# Designing a minibinder for a Streptomyces acyl-carrier protein

The target is an acyl-carrier protein from Streptomyces, one of the small proteins that hold growing acyl chains during biosynthesis.

Target sequence: MEDTAVTTSGPTERVRKVLFSVLGGSVDASAVGPDTDLWESGLDSLLSVSLMVALEDEFDVEFPDEMLTRETFSSVRRISDGIATLVAE

Starting minibinder, 91 residues: SMELERQKEILMDALRGIKEEARDPDFDDHKLHLKIFKLRVRYRDNGFPRLAELLKYLLKEIAKAVEAGDPHLGETIRDLIDEVIEEIKKV

Predicted starting complex, target first:
Amino acid sequence: MEDTAVTTSGPTERVRKVLFSVLGGSVDASAVGPDTDLWESGLDSLLSVSLMVALEDEFDVEFPDEMLTRETFSSVRRISDGIATLVAE
Amino acid sequence: SMELERQKEILMDALRGIKEEARDPDFDDHKLHLKIFKLRVRYRDNGFPRLAELLKYLLKEIAKAVEAGDPHLGETIRDLIDEVIEEIKKV
Repeated sequence: MEDTAVTTSGPTERVRKVLFSVLGGSVDASAVGPDTDLWESGLDSLLSVSLMVALEDEFDVEFPDEMLTRETFSSVRRISDGIATLVAE
Repeated sequence: SMELERQKEILMDALRGIKEEARDPDFDDHKLHLKIFKLRVRYRDNGFPRLAELLKYLLKEIAKAVEAGDPHLGETIRDLIDEVIEEIKKV
């Protein structure tokens, strides 16, 4: 029996829901873990901005320009960490 | 400043070129968006945050139109570019 208690940062479940709403059938949800590289999974500039808009609406935040980087949107964990920073402020 | 005015002219000319790309009924929306995305990075990194903010607005509105399945996407993009060009003039 394997203990699978996954410790996820802050808003990770909500981030995942928004991500799959934006990407739709382009990505298999079971194949995306916290550290899965989203750019290798089909994210591009258009989808990343769609995702940013959807996340801003979901969490009622605005991403500052310096956070709008390829690295920020590289994984669910990275996005979630960024969101947690913005919500705490 | 004279450098800001020069950069505004360069940006407006680039946007006019992208506007013409959107007239092609077979334009590639992802590639067009990427061109604008790269412009934003360039202006942000070179110290023109007000211009970069206008490009951020353009990128977000195009993405919303694509997500909505806008049946007149090319016209919508051209109209958004015209709006942004007018805002650039005011910077």

The target's site combines helical residues (Ser45, Leu46, Val49, Ser50, Met52, Val53, Glu56, Asp65 and Glu66) with loop residues (Asp44, Phe63, Pro64, Leu68 and Thr69). The binder faces this mix of hydrophobic, polar and acidic groups with its second and third helices.

All structures and binding effects here are computed predictions, not experimental findings. Each design is made from the running best, initially the starting sequence, and compared with it.

## 1. R40N

Problem: How does R40N look for binding?

Solution: Very poor; predicted binding deteriorates sharply. On binder helix 2, Arg40 forms a salt bridge with target Asp65 and rests against Leu68. Asparagine is shorter and neutral, so it probably replaces neither contact, although the variant cannot be placed reliably on the target. Arg40 stays.

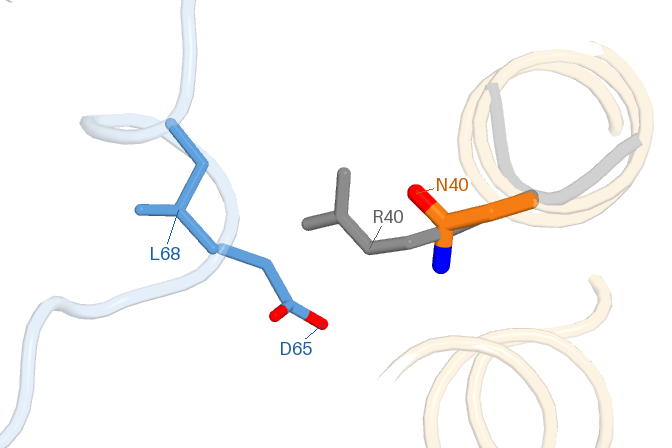
R40N overlaid on the earlier pose, with the old side chain gray, the new one orange, and target Asp65 and Leu68 blue. The close-ups each come from a single predicted structure, whose polar contacts are dashed; the text goes by what most predictions agree on, which may be fewer bonds.

## 2. D29L and H30Y

Problem: Explain briefly how D29L with H30Y changes binding.

Solution: The pair greatly erodes predicted binding and is dropped. On binder helix 2, Asp29 only grazes target Leu46, while His30 lies against it and hydrogen-bonds to target Asp44. No dependable complex emerges for the variant. Losing the histidine's bond is a plausible cause, but the two mutations are not separated here.

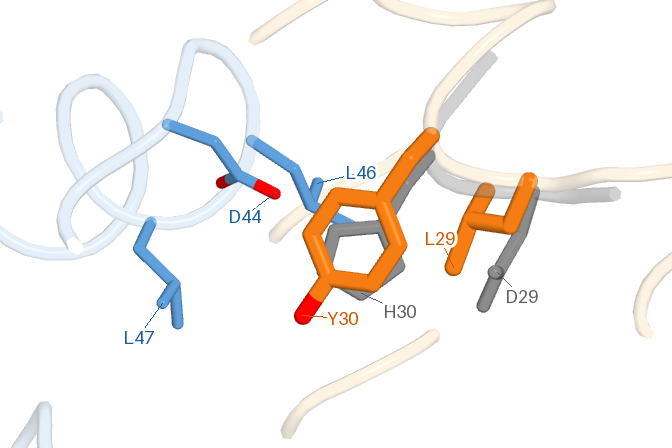
D29L and H30Y overlaid on the earlier pose, near target Asp44, Leu46 and Leu47.

## 3. H30N

Problem: Is the H30N variant's predicted binding stronger or weaker?

Solution: Much weaker, and its position on the target is uncertain. Asparagine can form hydrogen bonds, but may be too short to reach target Asp44 while covering Leu46 as the histidine ring does. The binder keeps His30.

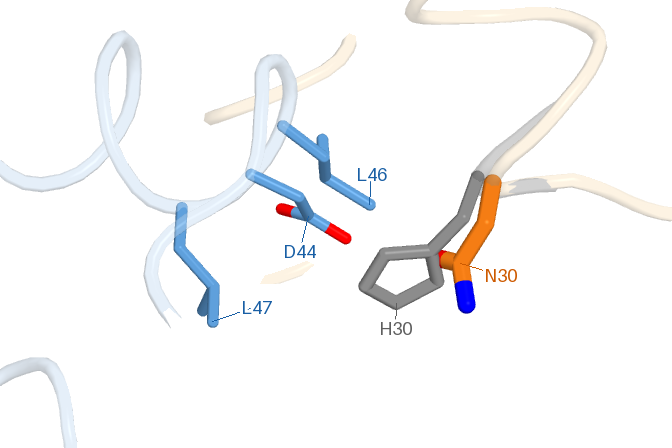
H30N overlaid on the earlier pose, beside target Asp44, Leu46 and Leu47.

## 4. L34Y and A63Q

Problem: How do L34Y and A63Q look together?

Solution: Very poor; modelled binding falls steeply. Binder Leu34, on helix 2, brushes target Ser45, and binder Ala63, on helix 3, sits against target Val49 and Ser50. Either larger replacement could crowd the interface, but there is no trustworthy structure to show it. Neither is kept.

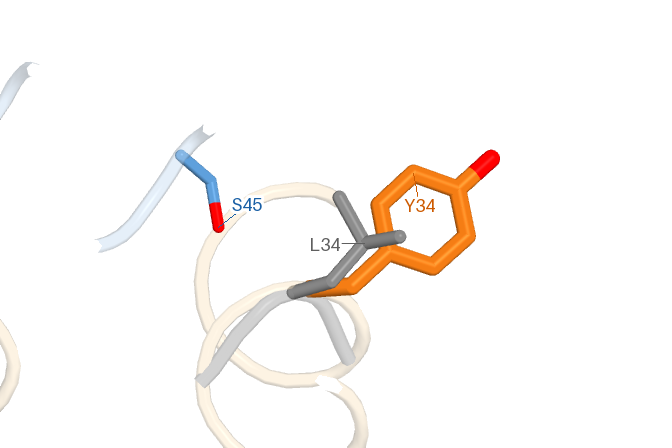
L34Y overlaid on the earlier pose, next to target Ser45.

## 5. F37H

Problem: What does F37H do to binding?

Solution: It severely erodes predicted binding. Phe37, on binder helix 2, covers target Ser45 and Val49. The smaller, more polar histidine ring presumably suits this partly hydrophobic patch less well, though its contacts cannot be assigned with confidence. The starting design remains the running best.

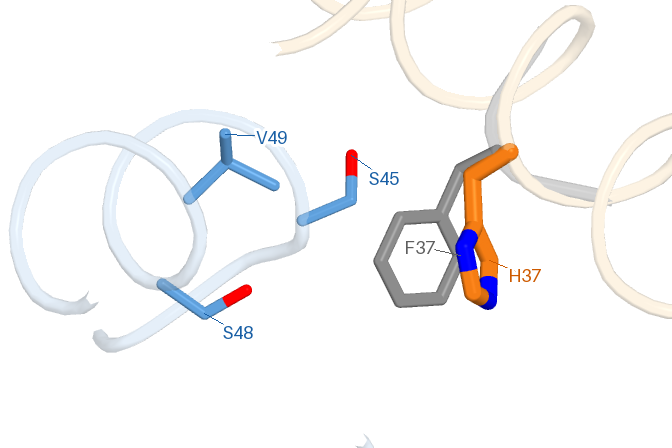
F37H overlaid on the earlier pose, with target Ser45, Ser48 and Val49.

## 6. D29V and R40F

Problem: With D29V and R40F, is predicted binding stronger or weaker?

Solution: Much stronger, and this becomes the running best. Binder Val29 grazes target Leu46 just as the aspartate does. Binder Phe40 gives up the salt bridge but lays its ring against target Asp65 and Leu68. Elsewhere in the binder, Arg44 gains contact with Asp65, and Glu53 no longer holds its negative charge close to that aspartate. Better packing and less repulsion may explain the gain, but neither mutation is tested alone.

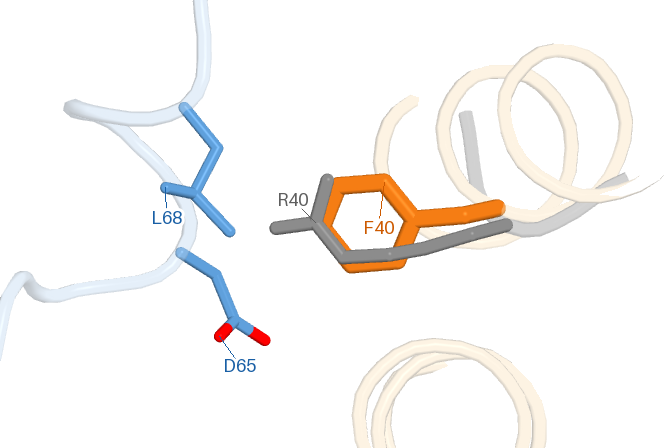
R40F with target Asp65 and Leu68.

## 7. L34D

Problem: What is the outlook for binding with L34D?

Solution: Promising: predicted binding improves, and Asp34 joins the running best. Before the mutation, binder Leu34 touches target Ser45 and makes a backbone hydrogen bond to it. Aspartate keeps the bond and loses the packing, so the contacts alone do not explain the gain.

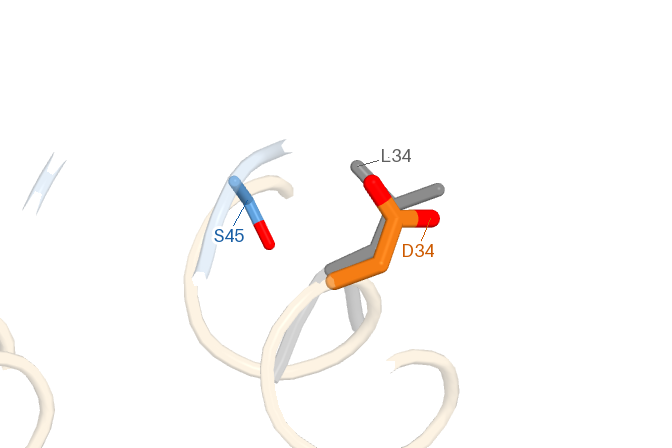
L34D beside target Ser45.

## 8. A63M

Problem: Explain briefly how A63M changes binding.

Solution: It erodes predicted binding, so Ala63 stays. Methionine reaches beyond target Val49 and Ser50 to Leu46 and Val53, and binder Glu67 gains a hydrogen bond to Ser50. However, binder Phe37 leaves target Val49, binder Lys56 loses its bond to the target's Phe63 backbone, and binder Lys60 loses its salt bridge to target Glu56. The added bulk seems to shift the helices away from their other partners.

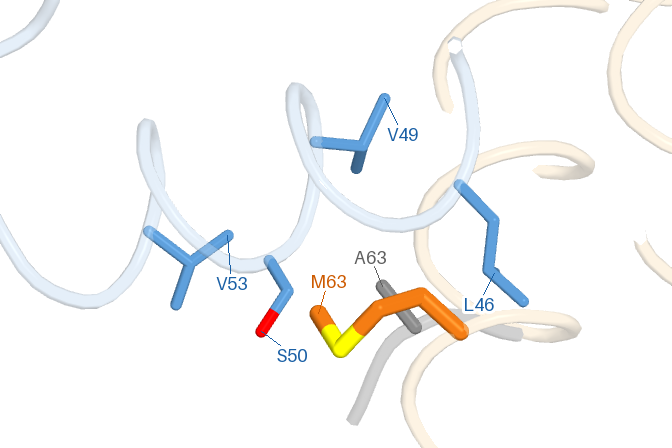
A63M among target Leu46, Val49, Ser50 and Val53.

## 9. H33R

Problem: Pick the word for the H33R variant's predicted binding: stronger or weaker?

Solution: Weaker, by a wide margin. His33, on binder helix 2, nestles against target Ser45, Leu46 and Val49, with hydrogen bonds to Ser45 and the Leu46 backbone. The variant has no reliably modelled complex; a long, charged arginine may not fit this snug spot. His33 is retained.

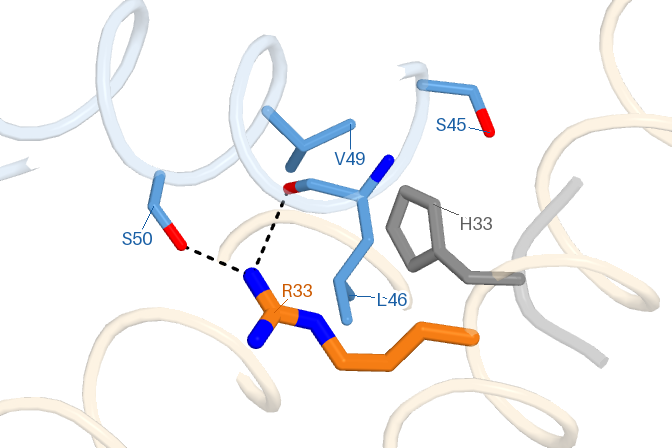
H33R with target Ser45, Leu46, Val49 and Ser50.

## 10. E53H

Problem: How does E53H look for binding?

Solution: Promising: computed binding improves, giving a new running best. Glu53, on binder helix 3, has no lasting contact with the target, whereas histidine touches target Asp65 and hydrogen-bonds to it. Binder Phe37, Lys56 and Lys60 also gain packing against target Leu68, Asp65 and Val49, respectively. A hydrogen-bond donor probably suits this acidic neighborhood better than another carboxylate.

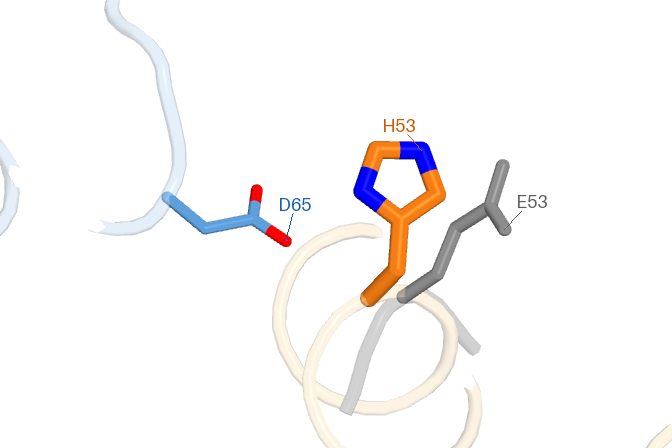
E53H next to target Asp65.

## 11. H33F and R44E

Problem: In short, how do H33F and R44E change binding?

Solution: They leave predicted binding about as is and are not carried forward. Binder Phe33 still covers target Ser45, Leu46 and Val49, without histidine's hydrogen bonds. Further along helix 2, Arg44 bonds to the backbone of target Asp65 and Leu68; glutamate loses those bonds and touches Asp65 and the like-charged Glu66. The lost bonds appear dispensable, unless the two mutations offset each other.

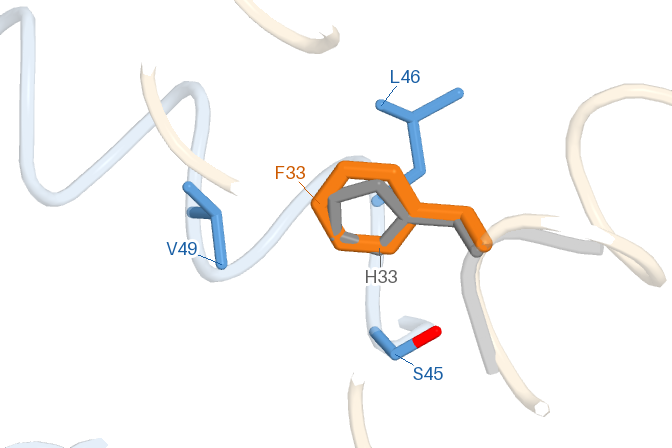
H33F against target Ser45, Leu46 and Val49.

## 12. H33R

Problem: With His53 now in the binder, does H33R make predicted binding stronger or weaker?

Solution: Much weaker again, and it is discarded. Arginine touches target Leu46 and bonds to Ser50, but gives up histidine's contacts with Ser45 and Val49. Its binder neighbors suffer too: Val29 leaves target Leu46, and His30 and Asp34 lose their bonds to target Asp44 and Ser45. Accommodating arginine appears to dislodge this stretch of helix 2.

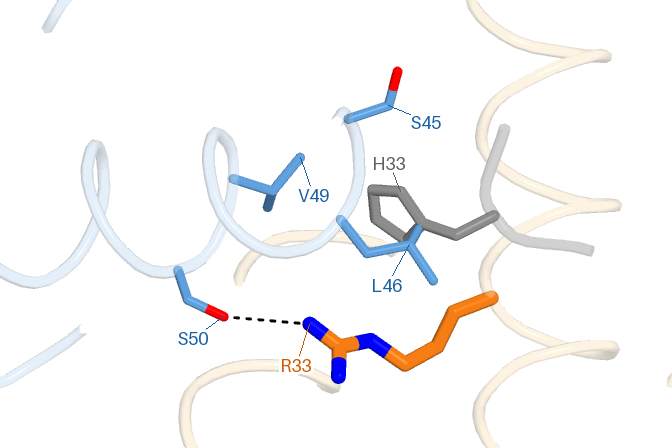
H33R near target Ser45, Leu46, Val49 and Ser50.

## 13. H33T and R44N

Problem: How does the pairing of H33T and R44N look?

Solution: Unremarkable, with predicted binding essentially unchanged. Binder Thr33 touches target Ser45 and Leu46 but loses Val49 and histidine's hydrogen bonds. Binder Asn44 keeps the bond to the target backbone at Asp65, though not at Leu68. Binder Asp34 now bonds to target Ser45 through its side chain, which may compensate. The running best stands.

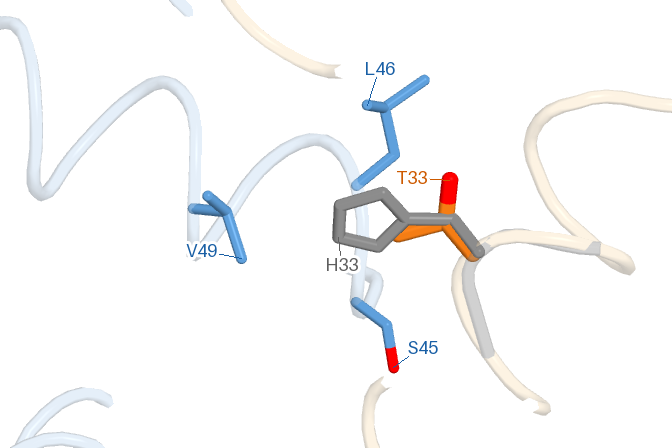
H33T with target Ser45, Leu46 and Val49.

## 14. H33M

Problem: Explain how H33M changes binding.

Solution: It leaves modelled binding much the same and is not adopted. Methionine preserves the packing against target Ser45, Leu46 and Val49 without histidine's hydrogen bonds, and binder Asp34 again bonds to Ser45 through its side chain. This single mutation suggests that an uncharged side chain that fits matters more at binder position 33 than those particular bonds.

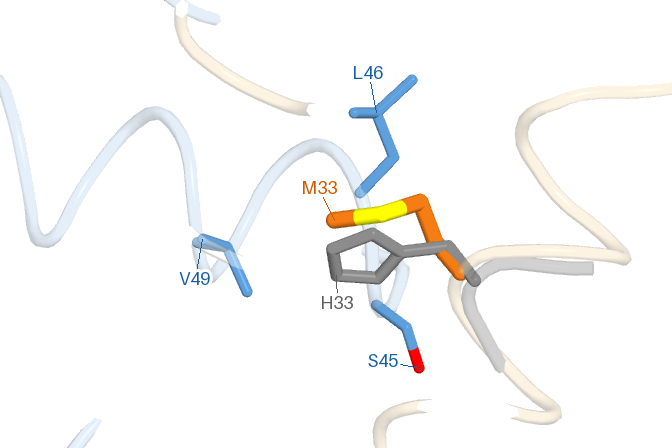
H33M beside target Ser45, Leu46 and Val49.

## 15. A63F

Problem: Is the A63F variant expected to bind more strongly or more weakly?

Solution: Far more weakly. The ring adds target Val53 to alanine's contacts with Val49 and Ser50, but binder Val29, Lys56 and Leu59 lose their packing against target Leu46, Asp65 and Val49, respectively. Like methionine, phenylalanine probably acts as a wedge where the proteins need to sit close. The binder keeps Ala63.

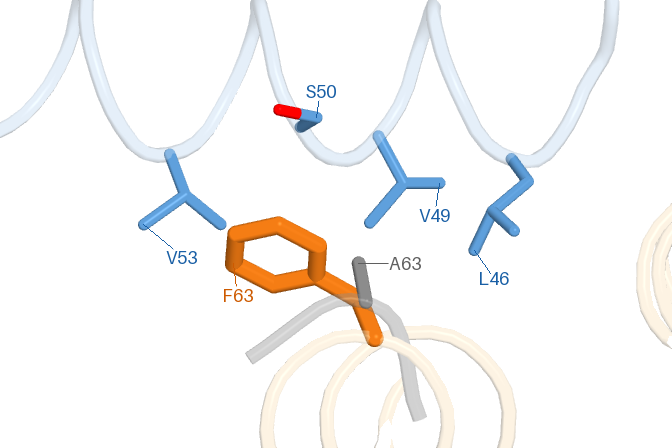
A63F among target Leu46, Val49, Ser50 and Val53.

## 16. R50E

Problem: What is the outlook for binding with R50E?

Solution: Unremarkable; predicted binding hardly moves, and Arg50 stays. Neither side chain at this position on binder helix 3 makes a persistent contact with the target, which probably explains why reversing the charge is tolerated. Binder Val29 loses touch with target Leu46 at no evident cost.

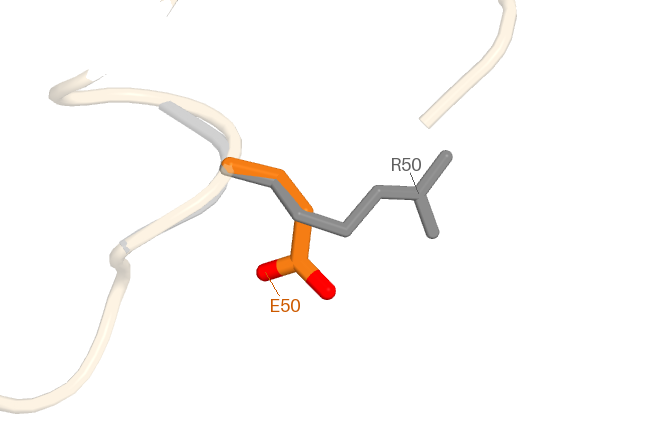
R50E, with no target residue near enough to be drawn.

## 17. V66F

Problem: Briefly, what does V66F do to binding?

Solution: It leaves predicted binding roughly as is. Both valine and phenylalanine on binder helix 3 lean on target Leu46, and in the variant binder Glu67 also touches and hydrogen-bonds to target Ser50. There seems to be room for a larger hydrophobic group here, but no reward for it. Val66 is retained.

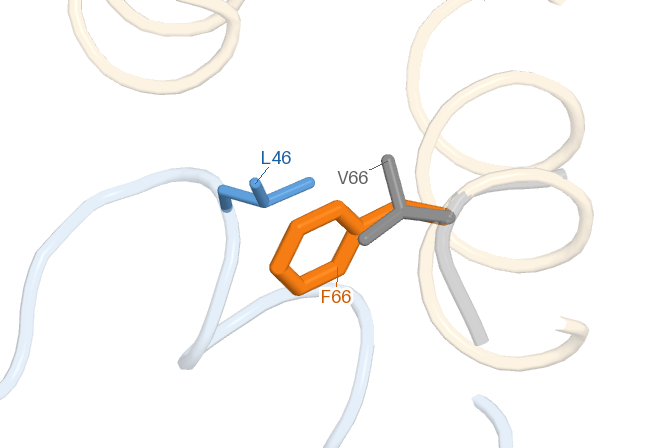
V66F against target Leu46.

## 18. A52H

Problem: Pick the word for the A52H variant's predicted binding: stronger or weaker?

Solution: Weaker, and greatly so. Ala52, on binder helix 3, only skims target Asp65, and histidine adds a hydrogen bond to it. In exchange, binder Phe37 loses target Leu68, binder Phe40 loses Asp65, and binder Arg44 loses its bond to the Asp65 backbone. The larger residue probably crowds an already well-filled region. Ala52 stays.

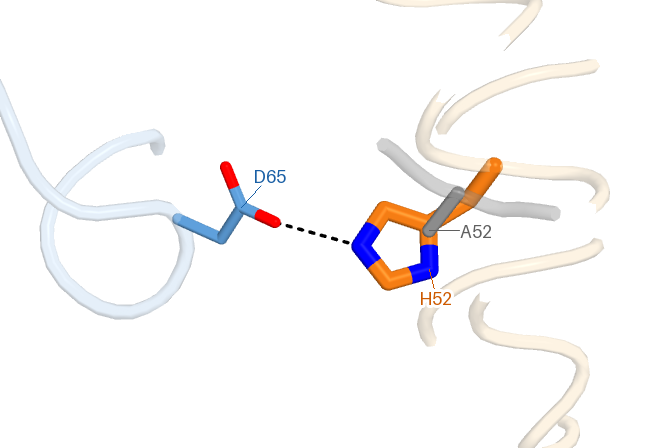
A52H next to target Asp65.

## 19. F37Y

Problem: How does F37Y look for binding?

Solution: Unremarkable, with computed binding about equal, so the binder keeps Phe37. Tyrosine lies against target Ser45 and Leu68 just as phenylalanine does. The shared six-membered ring appears to do the work, with the hydroxyl adding little.

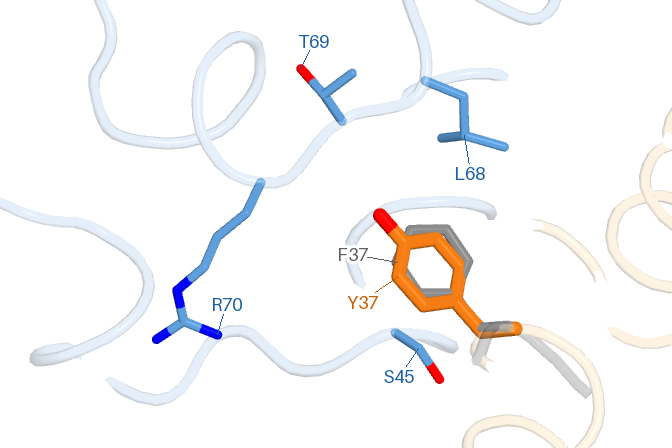
F37Y with target Ser45, Leu68, Thr69 and Arg70.

## The overall best design

The best design is design 10, which carries D29V, L34D, R40F and E53H. It is predicted to bind far better than the start, and its interface is modelled with confidence.

Final sequence: SMELERQKEILMDALRGIKEEARDPDFDVHKLHDKIFKLFVRYRDNGFPRLAHLLKYLLKEIAKAVEAGDPHLGETIRDLIDEVIEEIKKV

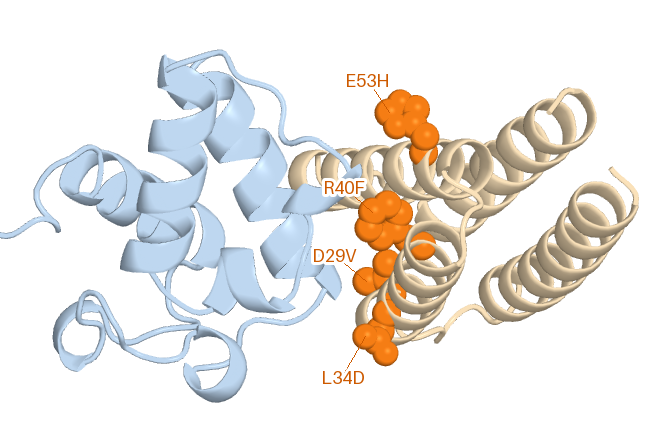
The whole final complex, with the target pale blue, the binder pale orange and the side chains that differ from the start as orange spheres.

## What this target wants from a binder

Around target Asp65 and Leu68, the predictions favor aromatic packing and hydrogen-bond donors: binder Phe40 (tested only alongside Val29), His53 in place of glutamate, and phenylalanine or tyrosine at position 37. Binder Arg44 reaches the target backbone here but appears replaceable in paired mutations.

Around target Asp44, Ser45 and Leu46, they favor binder His30, aspartate over leucine at 34, and an uncharged residue at 33. Histidine and methionine serve about equally there, as do phenylalanine and threonine when paired with changes at 44.

On binder helix 3, Leu59, Lys60, Ala63, Lys64 and Val66 cover the target's hydrophobic strip of Leu46, Val49, Met52 and Val53. Binder Lys56 and Lys60 form salt bridges to target Asp65 and Glu56, though neither lysine is tested by mutation.

The predictions argue against arginine at binder position 33, asparagine at 30 or 40, histidine at 37, and bulky replacements for the alanines at 52 and 63. At those two alanines, larger side chains gain contacts of their own while established ones are lost, so the predictions favor keeping both positions small.